The site on this Kutzneria acetyltransferase poses a mixed chemical problem. It is built largely of loops in which aromatic and aliphatic side chains lie among acidic and basic ones, so a binder must cover greasy surface without leaving nearby polar groups unpaired. Nothing was tested at the bench; all structures and changes in binding are a model's predictions.

Target sequence: MNNPMIVRTAQPAELAAVGELRVAAYNSDHFLDPFPAYADTLRALGSHGVVLVAVEGTQLLGTITLERWHSGSDLAVGPEEAEIRALAVSPSAQGRGVGRALVRAVVELGVEWGVRRGVRRLVLHSQPTMVTAHRLYEEVGFVRVPKRDYRSETFELLAYALEL

Starting nanobody: QVQLVETGGGLVQAGGSLRLSCAASGNTSSIFVMGWYRQAPGKQRELVAAILKDGMTKYADSVQGRFTISRDNAKNAVYLQMNSLTPEDTAVYFCNAEIRDKEEGPTKYHYWGQGTQVTVSS

Predicted complex (target, then binder):
């Protein structure tokens, strides 16, 4: 039996497994070793938007989230922006184009929100060390927006945007 | 405007523990980072620990492994658990909030608490 990879909206019953996939993916790169509280954020993410999953049959390969603007958004500044969060690919599924498929799917969802909700721009923050993710975003047309970076003596986050 | 109020300082013997608390009030929605700095007599204020809204943390090398920062976003509070204290940890500890401008990038503003004294006796 040949199960093609597809990207779709996560079912409610899948959300716990999606949260654990995010933690596993971030942990495989050691991003969580000093940050156990961030694991809880990753598990719960998705309440303000749509969670997409990449699957083969019942096997979960990866996830990405598109969030509506809300007063607690990290980067988005109003209803014309939507924010991409938590791109994660299972460690066992790396190198198979899963991340690329997820990024393309979330952009397609963003275009749909442009038509239905007036969203004009997709935005995201990314850590400087997440170079593979940077390449994926750039491939679909995201560009750096340096004036929206967060830079301080404590943390640095790079801003990317895609005009729709 | 943001107000920060620290509690939990005091006198403790070397090897002991203290837990500092800081509560934020006012226009807290723009707070992106909360943290702790300290200033010993005759020294410059230095970062102790910081925590992002999403839980990511940073520690000074001198406290790594002994101190733990945590954050309760619902209460707009940040905590510092300080274990294995030594006299070199003696200082006034200040709560700090970094304010984010989502359109213009790097924060230009910090808000500071009044500080709480921690004294570690040998």
């Amino acid at each position: 039996m040949n199960n093609p990879m597809i990207v779709r909206t996560a079912q409610p019953a899948e959300l716990a497994a999606v949260g654990e996939l995010r933690v596993a993916a971030y942990n495989s790169d050691h991003f969580l070793d000093p940050f156990p509280a961030y694991a809880d954020t990753l598990r719960a993410l998705g309440s303000h938007g749509v969670v997409l999953v990449a699957v083969e049959g019942t096997q979960l390969l990866g996830t990405i989230t598109l969030e509506r603007w809300h007063s607690g958004s990290d980067l988005a500044v109003g209803p014309e922006e939507a924010e991409i969060r938590a791109l994660a690919v299972s460690p066992s599924a790396q190198g198979r184009g899963v991340g690329r498929a997820l990024v393309r799917a979330v952009v397609e969802l963003g275009v749909e929100w442009g038509v239905r909700r007036g969203v004009r721009r997709l935005v995201l923050h990314s850590q400087p060390t997440m170079v593979t993710a940077h390449r994926l975003y750039e491939e679909v047309g995201f560009v750096r927006v340096p004036k929206r970076d967060y830079r301080s003596e404590t943390f640095e986050l790079l801003a990317y945007a895609l005009e729709l | 405007q943001v107000q920060l109020v620290e509690t939990g300082g005091g006198l403790v013997q070397a090897g002991g523990s203290l837990r500092l608390s800081c509560a934020a009030s006012g226009n807290t929605s723009s707070i992106f980072v909360m943290g702790w700095y300290r200033q010993a007599p005759g020294k410059q204020r230095e970062l102790v620990a910081a925590i992002l809204k999403d839980g990511m943390t940073k520690y000074a090398d001198s406290v790594q492994g002994r101190f733990t920062i945590s954050r309760d976003n619902a209460k707009n509070a940040v905590y510092l658990q300080m274990n294995s204290l030594t006299p070199e940890d003696t200082a006034v500890y200040f709560c700090n909030a970094e304010i984010r401008d989502k359109e213009e990038g790097p924060t230009k503003y910090h808000y500071w608490g009044q500080g709480t004294q921690v004294t570690v006796s040998s």

Numbering runs sequentially along each chain, without an antibody scheme. Mutations are always in the binder, and each mutant was built on and compared with the reference, the best design up to that point.

## Mutant 1: L52F and E103Q

Leu52 in CDR2 lay against the target's Phe155, and Glu103 in CDR3 against its Val77. The double mutant was predicted to bind far more weakly and was dropped. No reliable binding arrangement emerged. A larger ring may have crowded Phe155, but the two effects could not be separated.

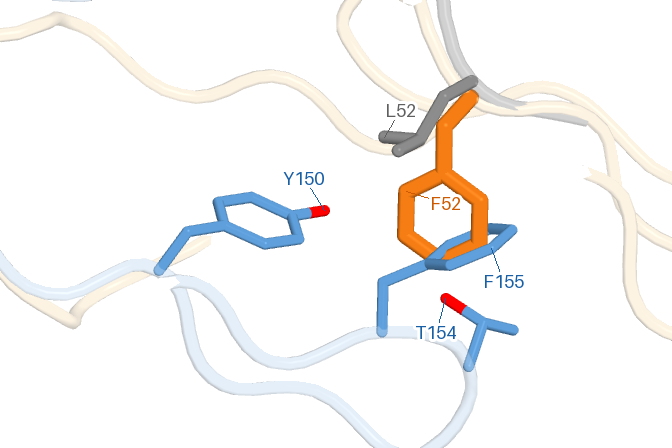
L52F near the target's Tyr150, Thr154 and Phe155, with the old side chain gray, the new one orange and target residues blue. In every panel, a dashed line is a polar contact in that particular model; some don't hold up in repeat predictions, and the text doesn't count them.

## Mutant 2: K108P

Lys108 in CDR3 had no consistent partner on the target. With proline there, the nanobody was predicted to bind more tightly, and this became the reference. Pro108 rested on the target's Tyr150 and Ser152, while the binder's Arg100 and Pro106 gained hydrogen bonds to the backbone of target Asp149 and Arg151, respectively. Proline probably both added packing and stiffened CDR3.

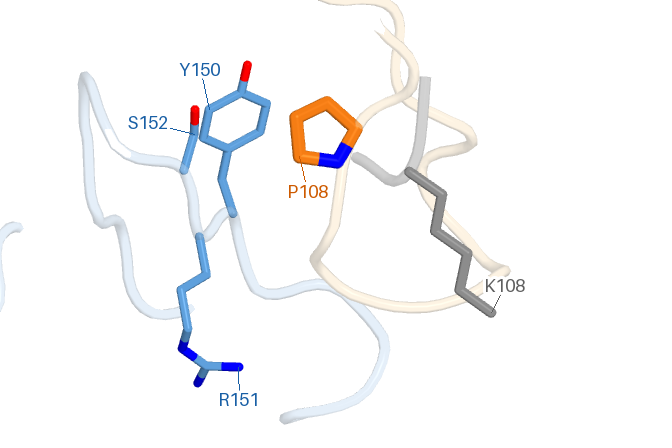
K108P beside the target's Tyr150, Arg151 and Ser152.

## Mutant 3: K53I

Lys53 in CDR2 donated a hydrogen bond to the backbone of target Gly72. Predicted binding hardly changed, so the reference stood. Isoleucine only grazed the target's Asp74, suggesting that the lysine's bond was worth little.

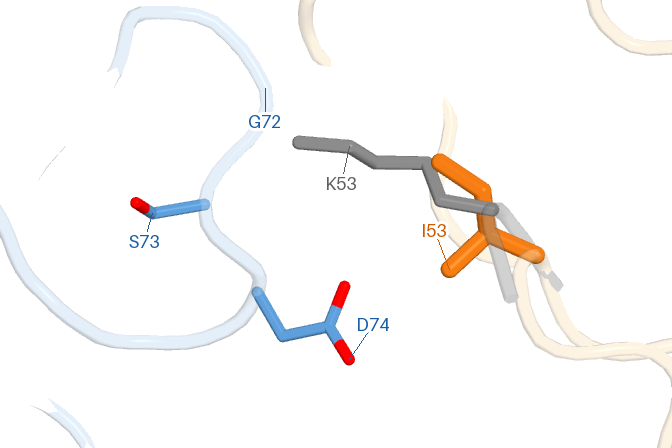
K53I beside the target's Gly72, Ser73 and Asp74.

## Mutant 4: P108D

Pro108 sat against the target's Tyr150 and Ser152. The aspartate mutant was predicted to bind more weakly, and proline stayed. Asp108 merely brushed target Arg151 and Ser152. Although framework Tyr37 gained a hydrogen bond to target Glu153, the binder's Pro106 lost its contact with Asp149 and its backbone bond to Arg151. This fitted the idea that proline held the loop in place.

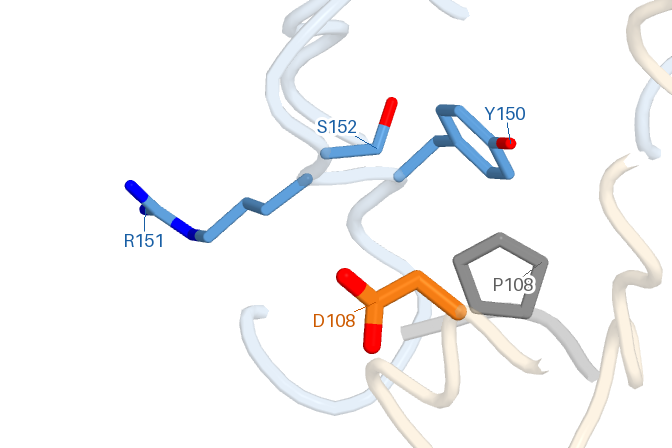
P108D with target residues Tyr150, Arg151 and Ser152.

## Mutant 5: K58G

Lys58 in CDR2 hydrogen-bonded to the backbone of target Glu153 and lay across Thr154 and Phe155. Removing the side chain gave far weaker predicted binding, and lysine was retained. The model could not place this mutant convincingly. Lysine probably did two jobs, its amine pairing with a carbonyl and its hydrocarbon stem covering the loop; glycine could do neither.

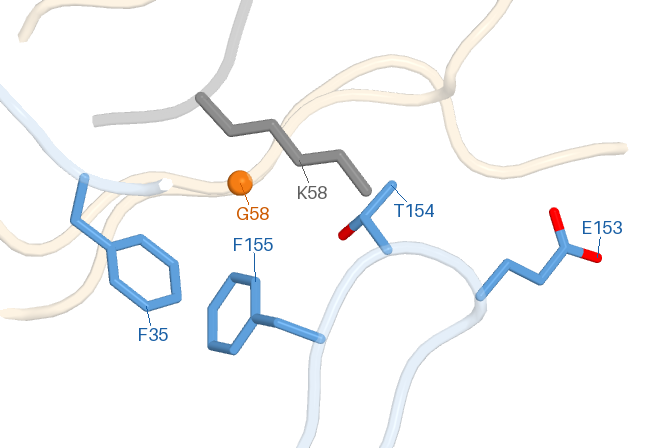
K58G near the target's Glu153, Thr154 and Phe155.

## Mutant 6: V33N and G105Y

Val33 in CDR1 nestled against the target's Tyr150, Thr154 and Phe155, while Gly105 in CDR3 shared a backbone hydrogen bond with its Lys147. This pair was predicted to bind much more weakly and was discarded. Asn33 still touched Phe155 and hydrogen-bonded to Tyr150 and Thr154, but Tyr105 found no lasting partner. The nanobody shifted, breaking the bonds from its Lys58 to Glu153 and its Glu98 to Thr154. Either polarity in an aromatic patch or lost glycine flexibility could have been responsible.

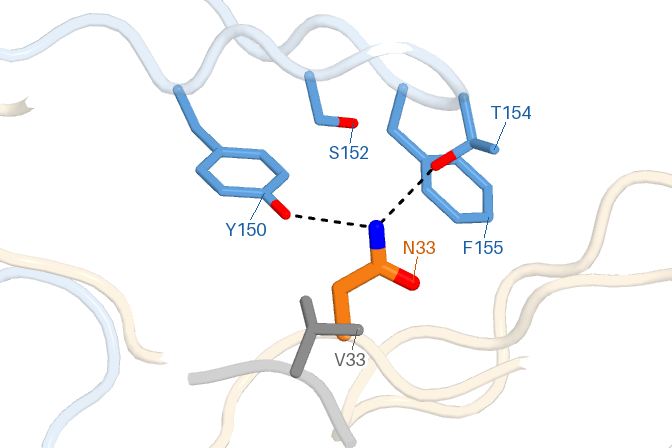
V33N among the target's Tyr150, Ser152, Thr154 and Phe155.

## Mutant 7: R100V

Arg100 in CDR3 lay on the target's Tyr150 and hydrogen-bonded to His125 and the backbone of Arg148 and Asp149. The valine mutant was predicted to bind about as tightly, leaving the reference unchanged. Only the Tyr150 contact survived. The arginine's bonds may have done little more than repay the cost of shedding water.

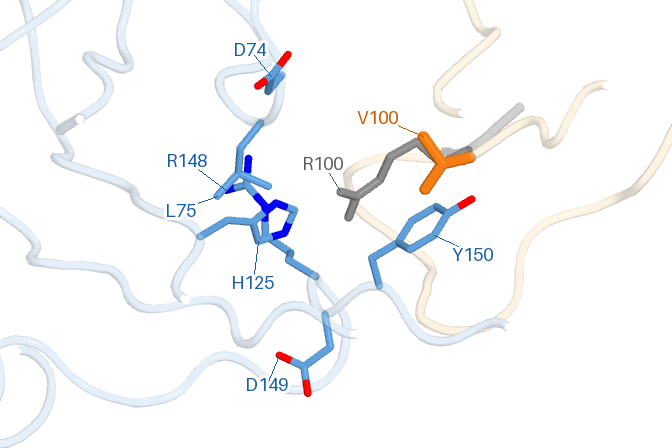
R100V near the target's His125, Arg148, Asp149 and Tyr150.

## Mutant 8: P106T

Pro106 in CDR3 touched the target's Asp149, Tyr150 and Arg151, with a backbone hydrogen bond to the last. Threonine made no clear difference to predicted binding and was not adopted. It leaned on target Lys147 and Asp149 and preserved the main-chain bond, which evidently did not require proline.

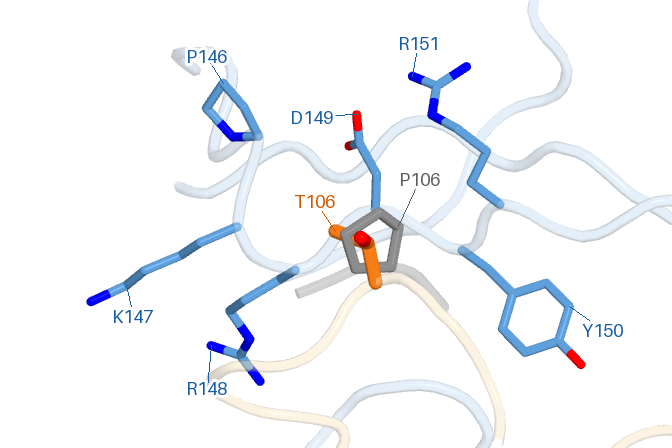
P106T along the target's Lys147, Asp149, Tyr150 and Arg151.

## Mutant 9: R100E

Here glutamate replaced Arg100, the partner of target His125, Arg148, Asp149 and Tyr150. Far weaker binding was predicted, so arginine remained. No dependable complex was obtained. Since valine had been tolerated, losing the positive charge was an unlikely cause; more plausibly, a carboxylate was unwelcome near backbone carbonyls and the target's Asp74.

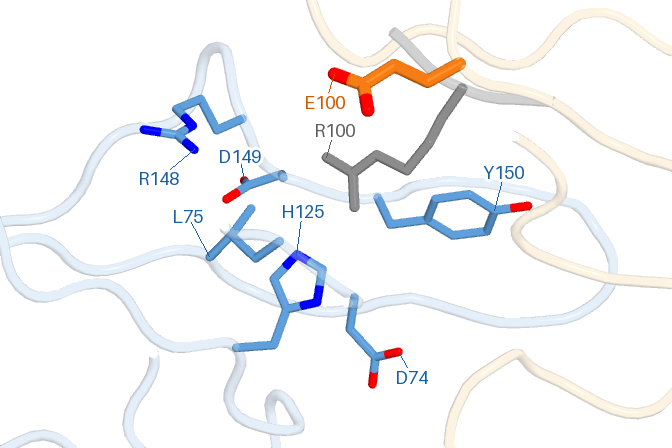
R100E with target residues Asp74, His125, Arg148, Asp149 and Tyr150.

## Mutant 10: A50Q and L52D

In CDR2, Ala50 fitted against the target's Thr154 and Phe155, and Leu52 also met Phe155. The mutant was predicted to bind far more weakly and was set aside. Its position on the target was uncertain. Burying polar groups against a phenyl ring was probably costly, though neither mutation was tried alone.

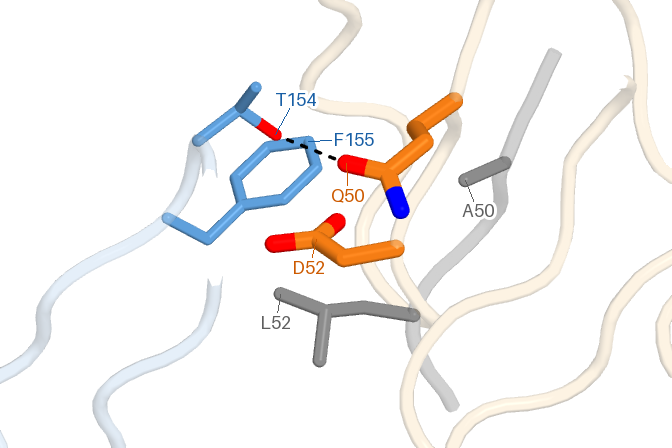
A50Q and L52D beside the target's Thr154 and Phe155.

## Mutant 11: K53R and M56I

Lys53 bonded to the backbone of target Gly72, and Met56, also in CDR2, contacted target Tyr38, Gln127 and Phe155. Together the mutations were predicted to tighten binding, making this the reference. Arg53 kept the Gly72 bond and added a salt bridge to target Asp74, while Ile56 settled on target Tyr26. The binder's Asp54 also gained a salt bridge and backbone hydrogen bond with target Arg22. Better charge pairing, new packing or both could explain the gain.

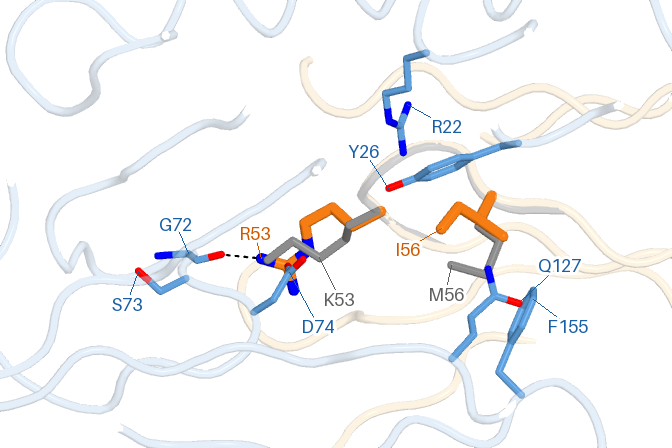
K53R and M56I with the target's Arg22, Tyr26, Gly72, Asp74, Gln127 and Phe155.

## Mutant 12: R100W

Arg100 still made its hydrogen bonds to target His125, Arg148 and Asp149, and lay against Arg148 and Tyr150. The tryptophan mutant was predicted to bind more tightly and took over as the reference. Trp100 gave up those bonds and packed against His125 and Tyr150. Elsewhere, the binder's Glu103 regained target Val77 and its Pro106 left Tyr150. A broad, uncharged ring likely covered surface beyond valine's reach without the penalty of burying a charge.

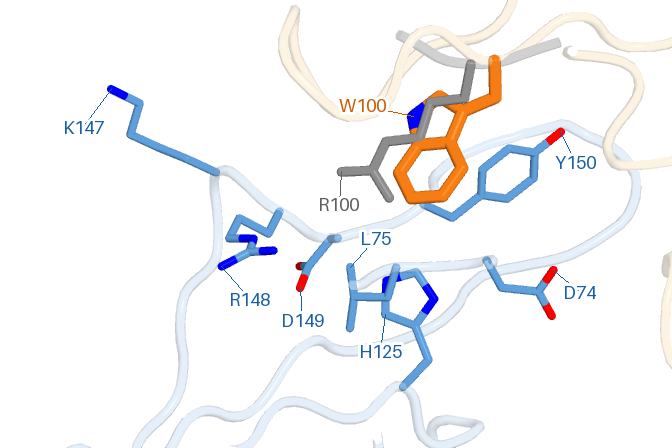
R100W near the target's His125, Arg148, Asp149 and Tyr150.

## Mutant 13: E103Y

Glu103 rested on the target's Val77. With tyrosine, predicted binding was much the same, and glutamate was kept. Tyr103 maintained the contact and added a hydrogen bond to the Val77 backbone, but the binder's Arg53 lost its bond to target Gly72, perhaps offsetting any gain.

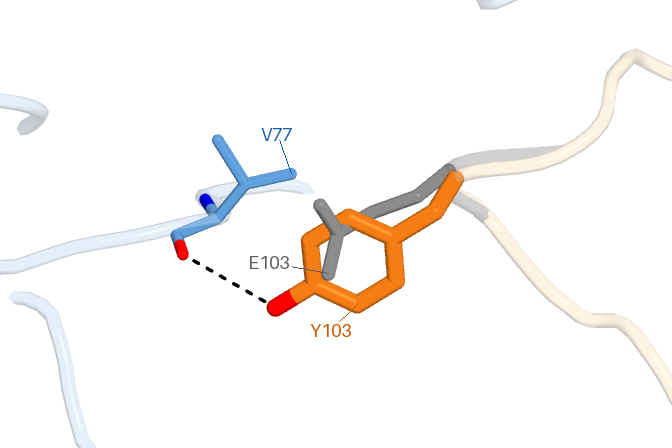
E103Y beside the target's Val77.

## Mutant 14: P106T

In the current reference, Pro106 touched target Asp149 and Arg151 and bonded to the latter's backbone. Threonine again left predicted binding essentially level and was not carried forward. It contacted target Lys147 and Asp149, with the main-chain bond intact. The binder's distant Asp54 lost a salt bridge to target Arg85, at no evident cost.

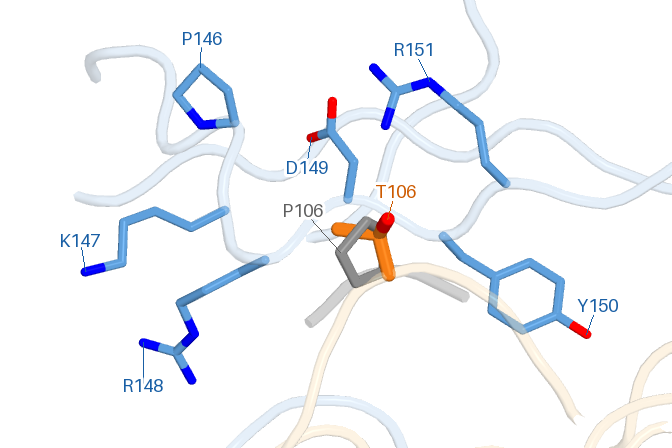
P106T with target residues Lys147, Asp149, Tyr150 and Arg151.

## Mutant 15: H110N

His110 in CDR3 only skimmed the target's Ser152. The asparagine mutant was predicted to bind neither more tightly nor more weakly, so the reference held. Asn110 had no stable contact, as suited a peripheral position. The binder's Thr57 gained hydrogen bonds to target Phe31 and its Val33 left Thr154, with no apparent net effect.

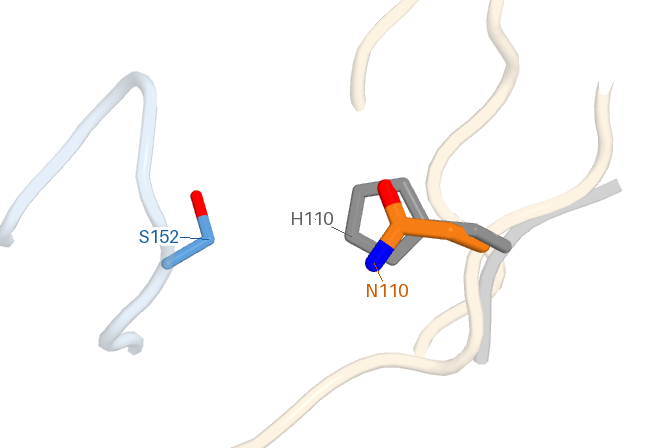
H110N near the target's Ser152.

## The resulting design

The best design was mutant 12, carrying K53R, M56I, R100W and K108P. It was predicted to bind far more tightly than the starting nanobody, with a confidently modelled interface.

Final sequence: QVQLVETGGGLVQAGGSLRLSCAASGNTSSIFVMGWYRQAPGKQRELVAAILRDGITKYADSVQGRFTISRDNAKNAVYLQMNSLTPEDTAVYFCNAEIWDKEEGPTPYHYWGQGTQVTVSS

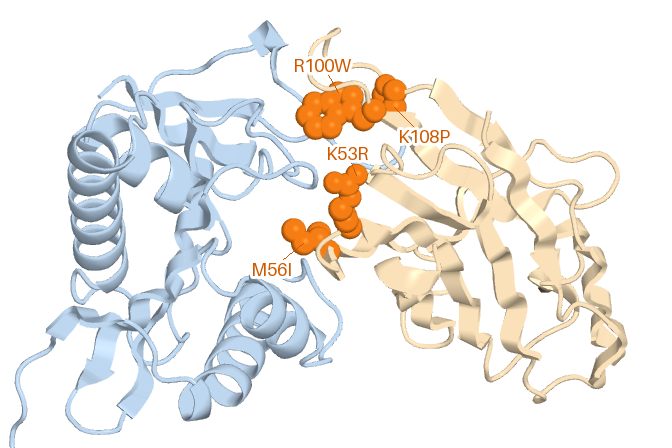
The whole final complex, with the target pale blue, the binder pale orange and the side chains that differ from the start as orange spheres.

The predictions favored a binder centred on the target loop from Tyr150 to Phe155. Compact nonpolar side chains at binder positions 33, 50 and 52 covered it, while Lys58 and Glu98 supplied hydrogen bonds. In CDR3, the preferred residues were a large aromatic at 100, against target His125 and Tyr150, and proline at 108. In CDR2, Arg53 and Ile56 were favored as a pair, facing target Asp74 and Tyr26. Positions 103, 106 and 110 tolerated the single mutations tried.

The predictions argued against acidic residues at 100 or 108 and against removing the Lys58 side chain. Less certainly, because those mutations came in pairs, they disfavored polar or bulkier groups against the target's Phe155 and replacement of the binder's Gly105.